Scientist: The target is a TLDc domain-containing protein from Entamoeba, possibly just one domain of it: MDFIKPFIPQLQEWTGLNFKEILFDSNIHEMNAQTINSKIVYHRCICYIVQSGEYVFGSFIGETVPYAEEKMSNAIENDWKHFIFTLNNPKHQIIKIEPQYHEDFTSLFVYGTLNKRNVISTPNAFFINPGNNCYITKNIFDYYVQPEHLTNEIFAGCCQPKRFTADRLVVVEMIEKE

The starting design is a 70-residue minibinder: LEEEVEEAERLAGKIDMPAFLRKQKALYDKLDALEDSDYPNYDEKLFRAFAAFRKHERVAARRAARGGGQ

This is the structural model for those sequences.
Amino acid sequence: MDFIKPFIPQLQEWTGLNFKEILFDSNIHEMNAQTINSKIVYHRCICYIVQSGEYVFGSFIGETVPYAEEKMSNAIENDWKHFIFTLNNPKHQIIKIEPQYHEDFTSLFVYGTLNKRNVISTPNAFFINPGNNCYITKNIFDYYVQPEHLTNEIFAGCCQPKRFTADRLVVVEMIEKE
Amino acid sequence: LEEEVEEAERLAGKIDMPAFLRKQKALYDKLDALEDSDYPNYDEKLFRAFAAFRKHERVAARRAARGGGQ
């Protein structure tokens, strides 16, 4: 809770939703596809949030997380509320970044539960994997609206082909205001 | 490994769902057995093969809806 608490107001402002609860925290849960899927499946309006050093960034998913079979991935397409975001970095750029389009756009890719290589991803933006195998795609701004004077290094301090470690991964659920 | 990803992408482009599912399963099995530090772009290739399959499913569904009077 303490890690994510300072960011809740910003997430509420960007989504127009209220914070409900933490579904997953890599400090408590094993950071693998099986564990994260079991905590997030059938939830909607989630943010997954990654910390790497001073960098904090993530992805908002507005649609229901689908079930992934043991040996078959699944995805959310047509997520009209989806955006990616930064919450902390050395340049103090705290921003919401929209997809350039929504139809046939994958906001979330969940991996088959026997997959040991991957955890969770927003495939046009970033891949979150165990160990030092996370990365930000070099072509992220072919898919997301690029803010003026920013590069794809704003999320985690690097981009493909460089990799980083997710020091922490947290998934929070948001809920509509009454 | 790269040849197998390319075949999965090809099968998805041909709307050959059973072959695509078998190839994706085989890729997962092989990756589970490998030290993968040196396989470039696997994550993106796996996603692109999946996305191509899902796009063909949507196209097929739209065609069935338009011609579904049969």

Colleague: All structures and outcomes here come from computation, not from measurement.

Scientist: The first trial makes Y28S and R48N in the binder. Y28 packs against the target's K71 and N115 and hydrogen-bonds to S73, while R48 has no lasting contact. What happens?

Colleague: Predicted affinity is lower than for the starting design, which remains the parent. The variant cannot be placed reliably. Serine is probably too short to replace the ring, though R48N may contribute.

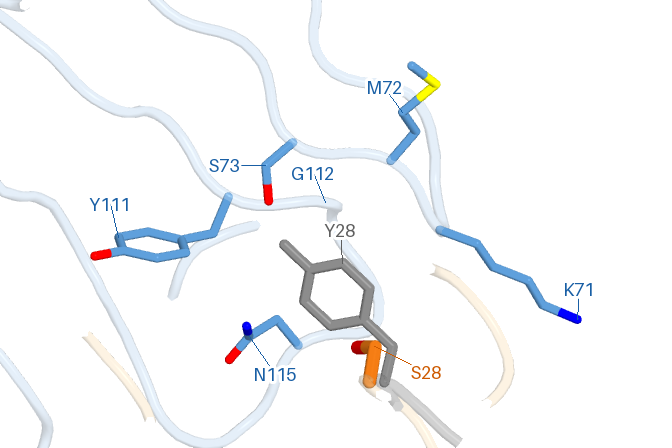
Y28S near target K71, S73 and N115, with the old side chain gray, the new one orange and target residues blue. Each close-up shows one of several predicted models, with close polar atoms joined by dashes; the text goes by what most predictions agree on, which may be fewer bonds.

Scientist: What about D43W with F50Q? D43 forms a salt bridge with target R117 and hydrogen bonds to N118, N129 and Y135. F50 lies against target M72 through A75 and F109.

Colleague: That comes out far behind in the prediction, with no dependable binding pose. A bulky ring in a polar network and an amide on a partly greasy patch could each be responsible.

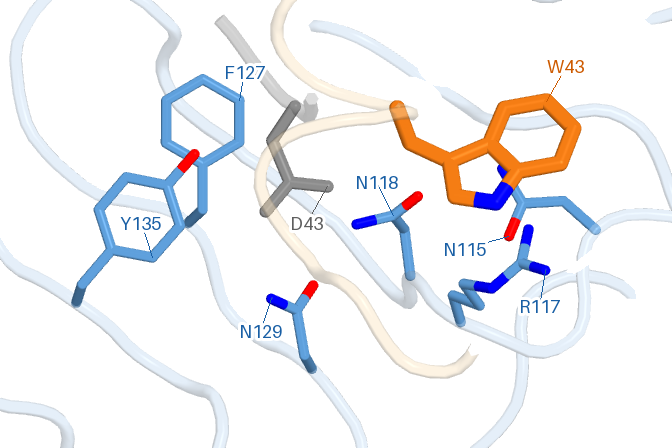
D43W among target R117, N118, N129 and Y135.

Scientist: And Y42F with F50I? Y42 rests on target R117, and F50 covers that same patch.

Colleague: Predicted affinity drops, and the pose is uncertain. Branched isoleucine may cover the patch less well than a flat ring, but Y42's lost hydroxyl could matter too.

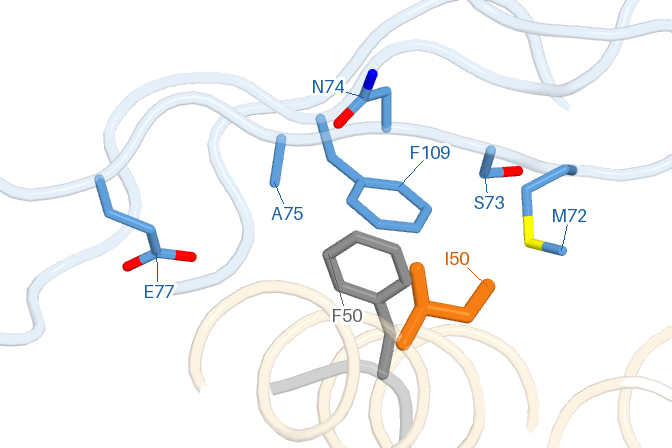
F50I beside target M72, N74 and F109.

Scientist: Next come Y42V and E44Q. Y42 leans on target R117, while E44 packs against F127 and Y135 and hydrogen-bonds to Q160.

Colleague: The pair comes out ahead in the prediction and becomes the parent. Q44 keeps the same contacts, V42 has no steady one, and binder D43 stops packing on target Y135. A neutral amide may sit more comfortably against aromatic rings than a charge does.

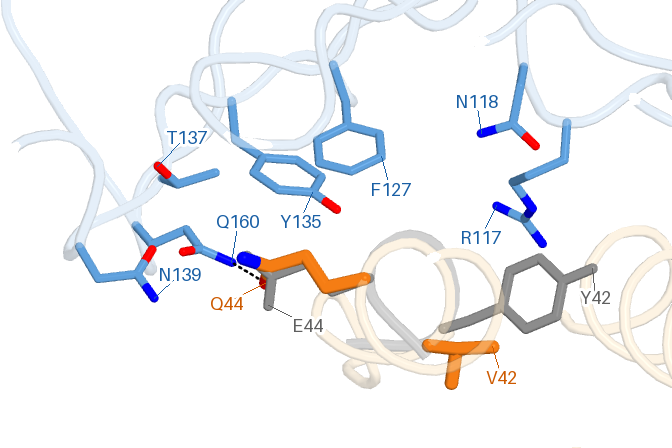
E44Q and Y42V near target R117, F127, Y135 and Q160.

Scientist: How do M17D and F53Y fare? M17 only grazes target M72, and F53 makes no regular contact.

Colleague: Predicted affinity is much higher, so both changes carry forward. D17 stays off the target, but Y53 now packs on M72, as do binder K25 and Y28. Y28 also gains a hydrogen bond to the backbone of target S73. Enclosing the methionine seems to outweigh the salt bridges lost from binder R54 to target E77 and from R58 to D104, though neither change is tested alone.

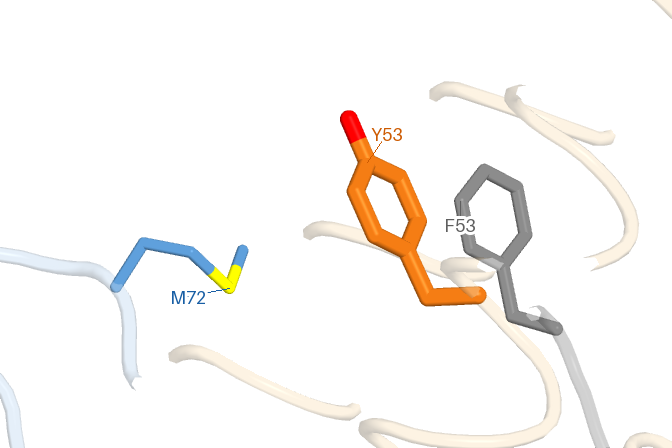
F53Y beside target M72.

Scientist: Then N41E with E57Q? N41 hydrogen-bonds to target Q160, and E57 has no stable partner.

Colleague: The prediction puts this behind the parent. E41 merely brushes target K138 and Q160, Q57 finds no partner, and binder R54 regains its bridge to E77. The lost hydrogen bond is a possible cause, but the contacts don't settle it.

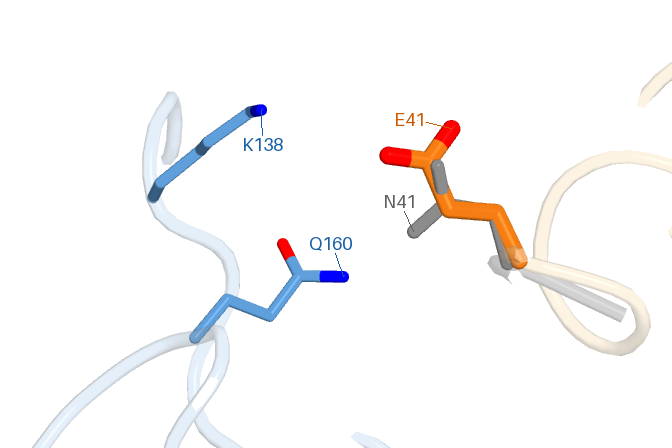
N41E near target K138 and Q160.

Scientist: Suppose N41E comes with K45L and L46F. N41 has its Q160 bond, K45 has no steady contact, and L46 packs on target Y111.

Colleague: Predicted affinity is about level, and the parent stays. E41 forms a salt bridge with target K138, F46 reaches F109 as well as Y111, and binder P40's backbone bonds to R163. These gains may only offset the lost Q160 bond.

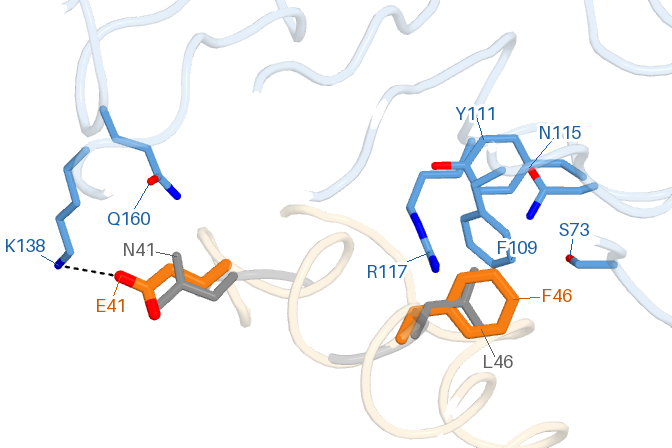
L46F and N41E with target F109, Y111, K138 and Q160.

Scientist: What of K30R and E35L? Neither original residue holds on to the target.

Colleague: Predicted affinity falls sharply, and no trustworthy pose emerges. Contacts don't explain it. Perhaps leucine unsettles the binder loop near target R117.

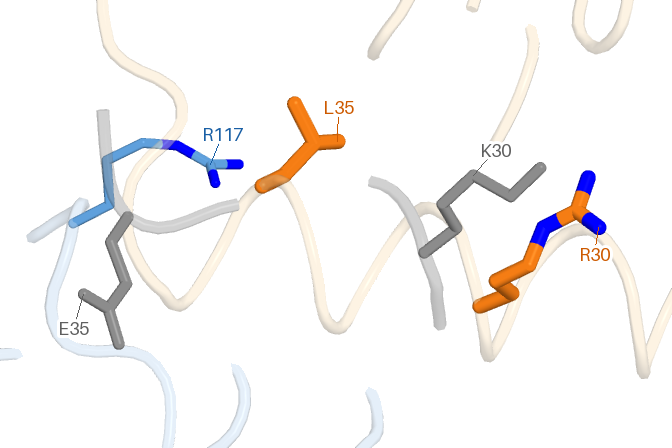
K30R and E35L, overlaid on the parent's pose, with target R117.

Scientist: Now D29E with N41E. D29 lightly touches target K71, and N41 bonds to Q160.

Colleague: This comes out far behind in the prediction. E29 still only skims K71, and E41 has no steady partner. Binder Y39 picks up contacts with target R117 and N129, suggesting a shifted loop, but the size of the drop is unexplained.

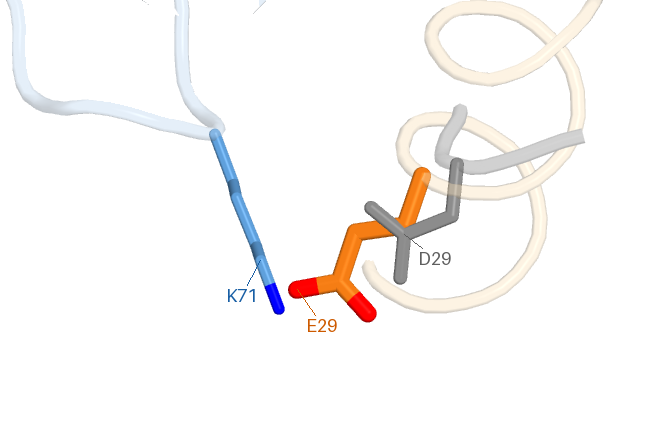
D29E beside target K71.

Scientist: And E35L, N41E and H56Y together? Of the old residues, only N41 has a steady contact, with target Q160.

Colleague: Predicted affinity is much lower, and the placement is unreliable. Both variants carrying E35L fare badly, which casts suspicion on it without isolating it.

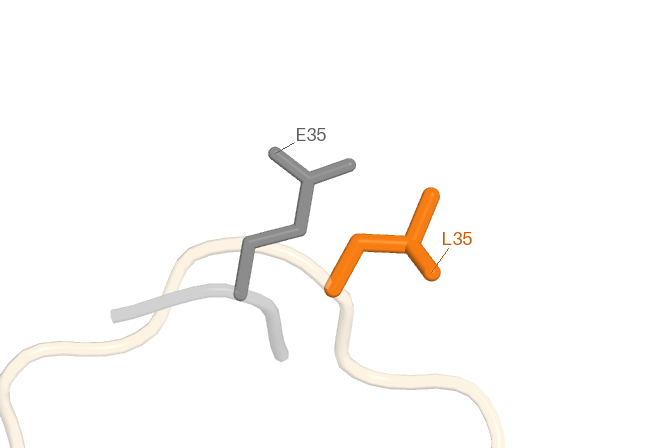
E35L, with no target residue near enough to draw.

Scientist: How about N41E, K45L and A51V? N41 bonds to target Q160, while K45 and A51 have no regular partners.

Colleague: This one comes out ahead in the prediction and is the new parent. None of the new residues touches the target steadily, so contacts offer no explanation. The hydrophobic side chains might stabilize the binder itself. Evidently the bond from position 41 to Q160 is dispensable here.

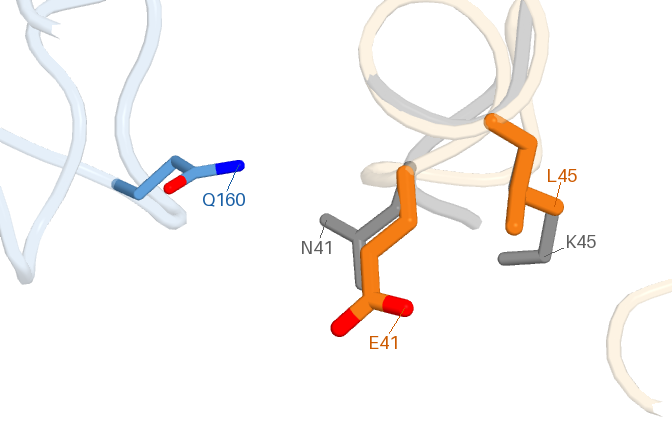
N41E and K45L near target Q160.

Scientist: Take K25Q with Q44E. K25 packs on target M72, and Q44 contacts F127, Y135 and Q160.

Colleague: Predicted affinity goes down. Q25 hardly reaches M72, while E44 keeps the same partners. That fits the earlier hint that position 44 prefers a neutral amide, but losing lysine's long hydrocarbon stem could also account for it.

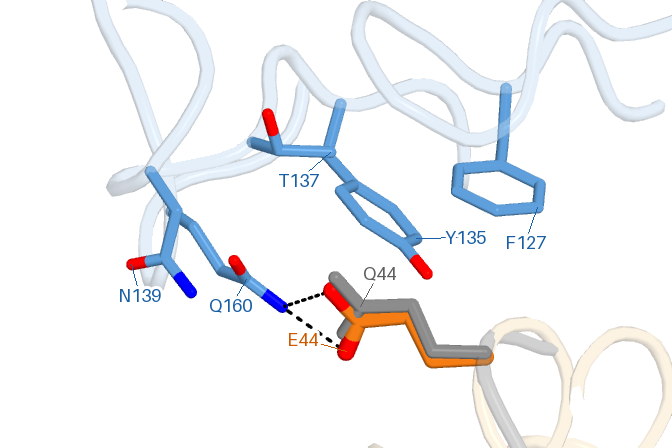
Q44E against target F127, Y135 and Q160.

Scientist: What do D29Y and R54Y do? D29 grazes target K71, and R54 hydrogen-bonds to N74 and the backbone of A75.

Colleague: They leave the design behind the parent in the prediction. Y29 packs on K71, but Y54 loses steady contact. The new packing probably cannot replace the hydrogen bonds from arginine's long, flexible side chain.

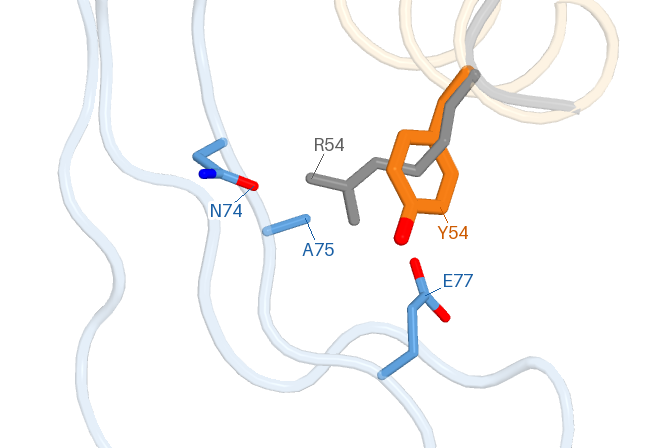
R54Y near target N74, A75 and E77.

Scientist: And D43L with R58H? D43 sits in its polar network around target R117, and R58 forms a salt bridge with E77.

Colleague: Predicted affinity is far lower, without a credible pose. Leucine cannot make aspartate's polar bonds, and histidine is shorter than arginine and mostly uncharged. Either could hurt, though both replacements tried for D43 accompany large losses.

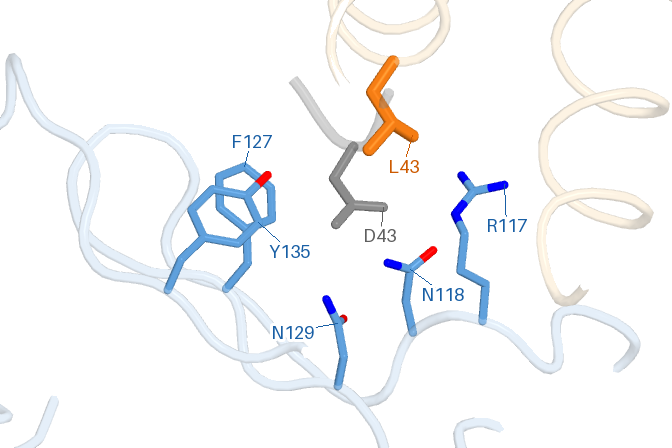
D43L, overlaid on the parent's pose, among target R117, N118, N129 and Y135.

Scientist: Consider L31F and F50L. L31's backbone hydrogen-bonds to target R117, and F50 spans M72 through A75 and F109.

Colleague: The variant comes out well behind in the prediction. F31 loses that bond, and L50 no longer reaches M72 or A75. Binder L46 gains contact with F109, but Q44 and R58 lose their bonds to Q160 and E77. Position 50 may need a ring's breadth, although L31F clouds the comparison.

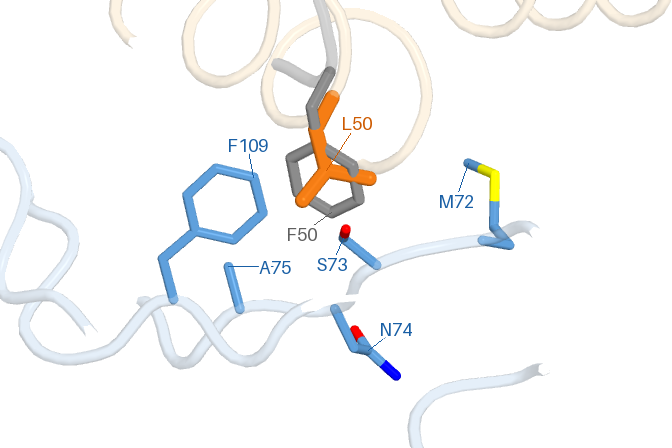
F50L against target M72, S73, N74, A75 and F109.

Scientist: What about P40V and R58E? P40 sits loosely by target Y135, Q160 and R163, and R58 pairs with E77.

Colleague: Predicted affinity is lower. V40 packs on Y135 and Q160 and makes a backbone hydrogen bond to Y135, but E58 has no steady partner. Putting an acid near the target's acidic E77 plausibly cancels those gains.

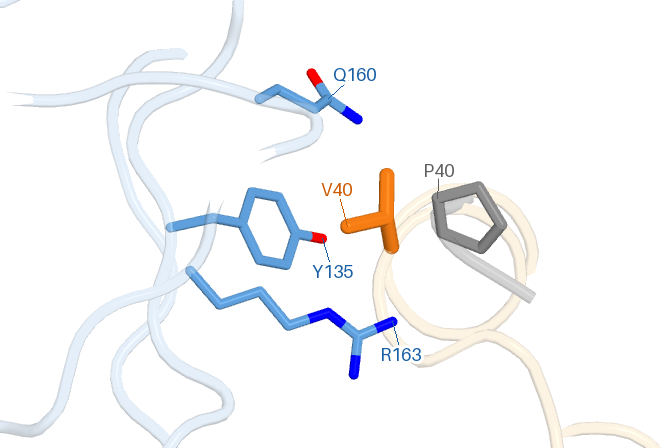
P40V near target Y135, Q160 and R163.

Scientist: Then Y28I, F47L and Y53I? Y28 packs on target M72 and hydrogen-bonds to S73, F47 rests on T106, F109 and P123, and Y53 packs on M72.

Colleague: That falls far behind in the prediction. I28 keeps M72 but loses S73, L47 keeps its partners, and I53 scarcely touches M72. Binder D29 and D32 gain contacts, while D43 and Q44 lose some. Smaller aliphatic side chains probably fill these surfaces less well, and isoleucine has no hydroxyl for S73.

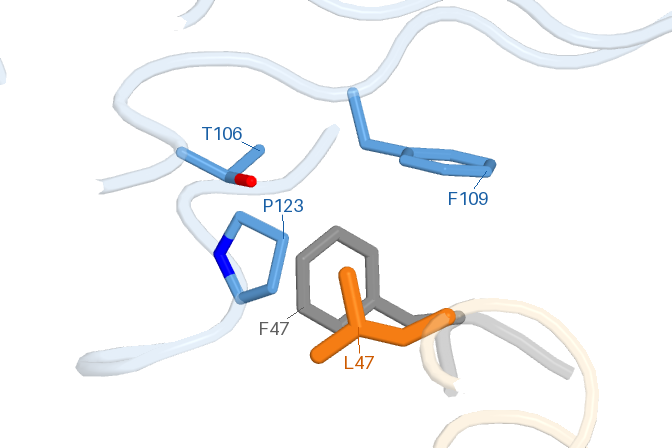
F47L against target T106, F109 and P123.

Scientist: Which design is best overall?

Colleague: The one carrying M17D, N41E, Y42V, E44Q, K45L, A51V and F53Y. Its interface is modelled with confidence, and its predicted affinity is much higher than at the start: LEEEVEEAERLAGKIDDPAFLRKQKALYDKLDALEDSDYPEVDQLLFRAFVAYRKHERVAARRAARGGGQ

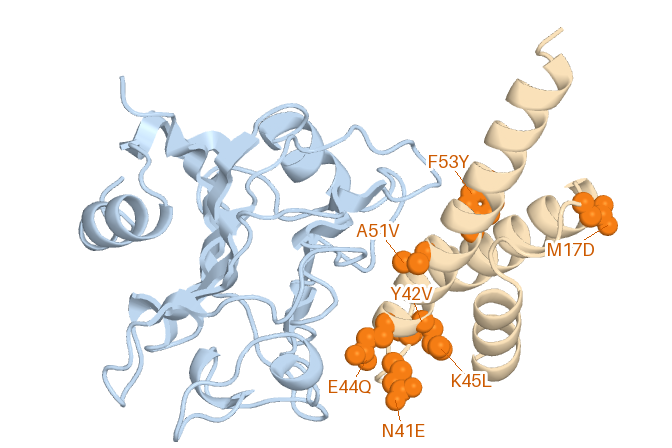
The final complex, with the target pale blue, the binder pale orange and the changed side chains as orange spheres.

Scientist: So what does this target want from a binder?

Colleague: The predictions favor aromatic cover on its exposed hydrophobic surfaces. Binder Y28 and Y53 surround target M72, helped by K25, and Y28 also bonds to S73. F50 spans M72 through A75 and F109, F47 covers T106, F109 and P123, and L46 meets Y111.

They also favor matched polar groups. Binder D43 supplies a small acid for target R117, N118, N129 and Y135, and the backbones of L31 and L34 bond to R117 too. Q44 offers a neutral amide by F127, Y135 and Q160, while the arginines at 54 and 58 reach N74, A75 and E77.

Since the changes come in groups, the warnings are inferences: avoid shrinking the aromatic residues, making position 43 hydrophobic, replacing those arginines or putting leucine at 35. Extra contacts alone do not ensure higher predicted affinity.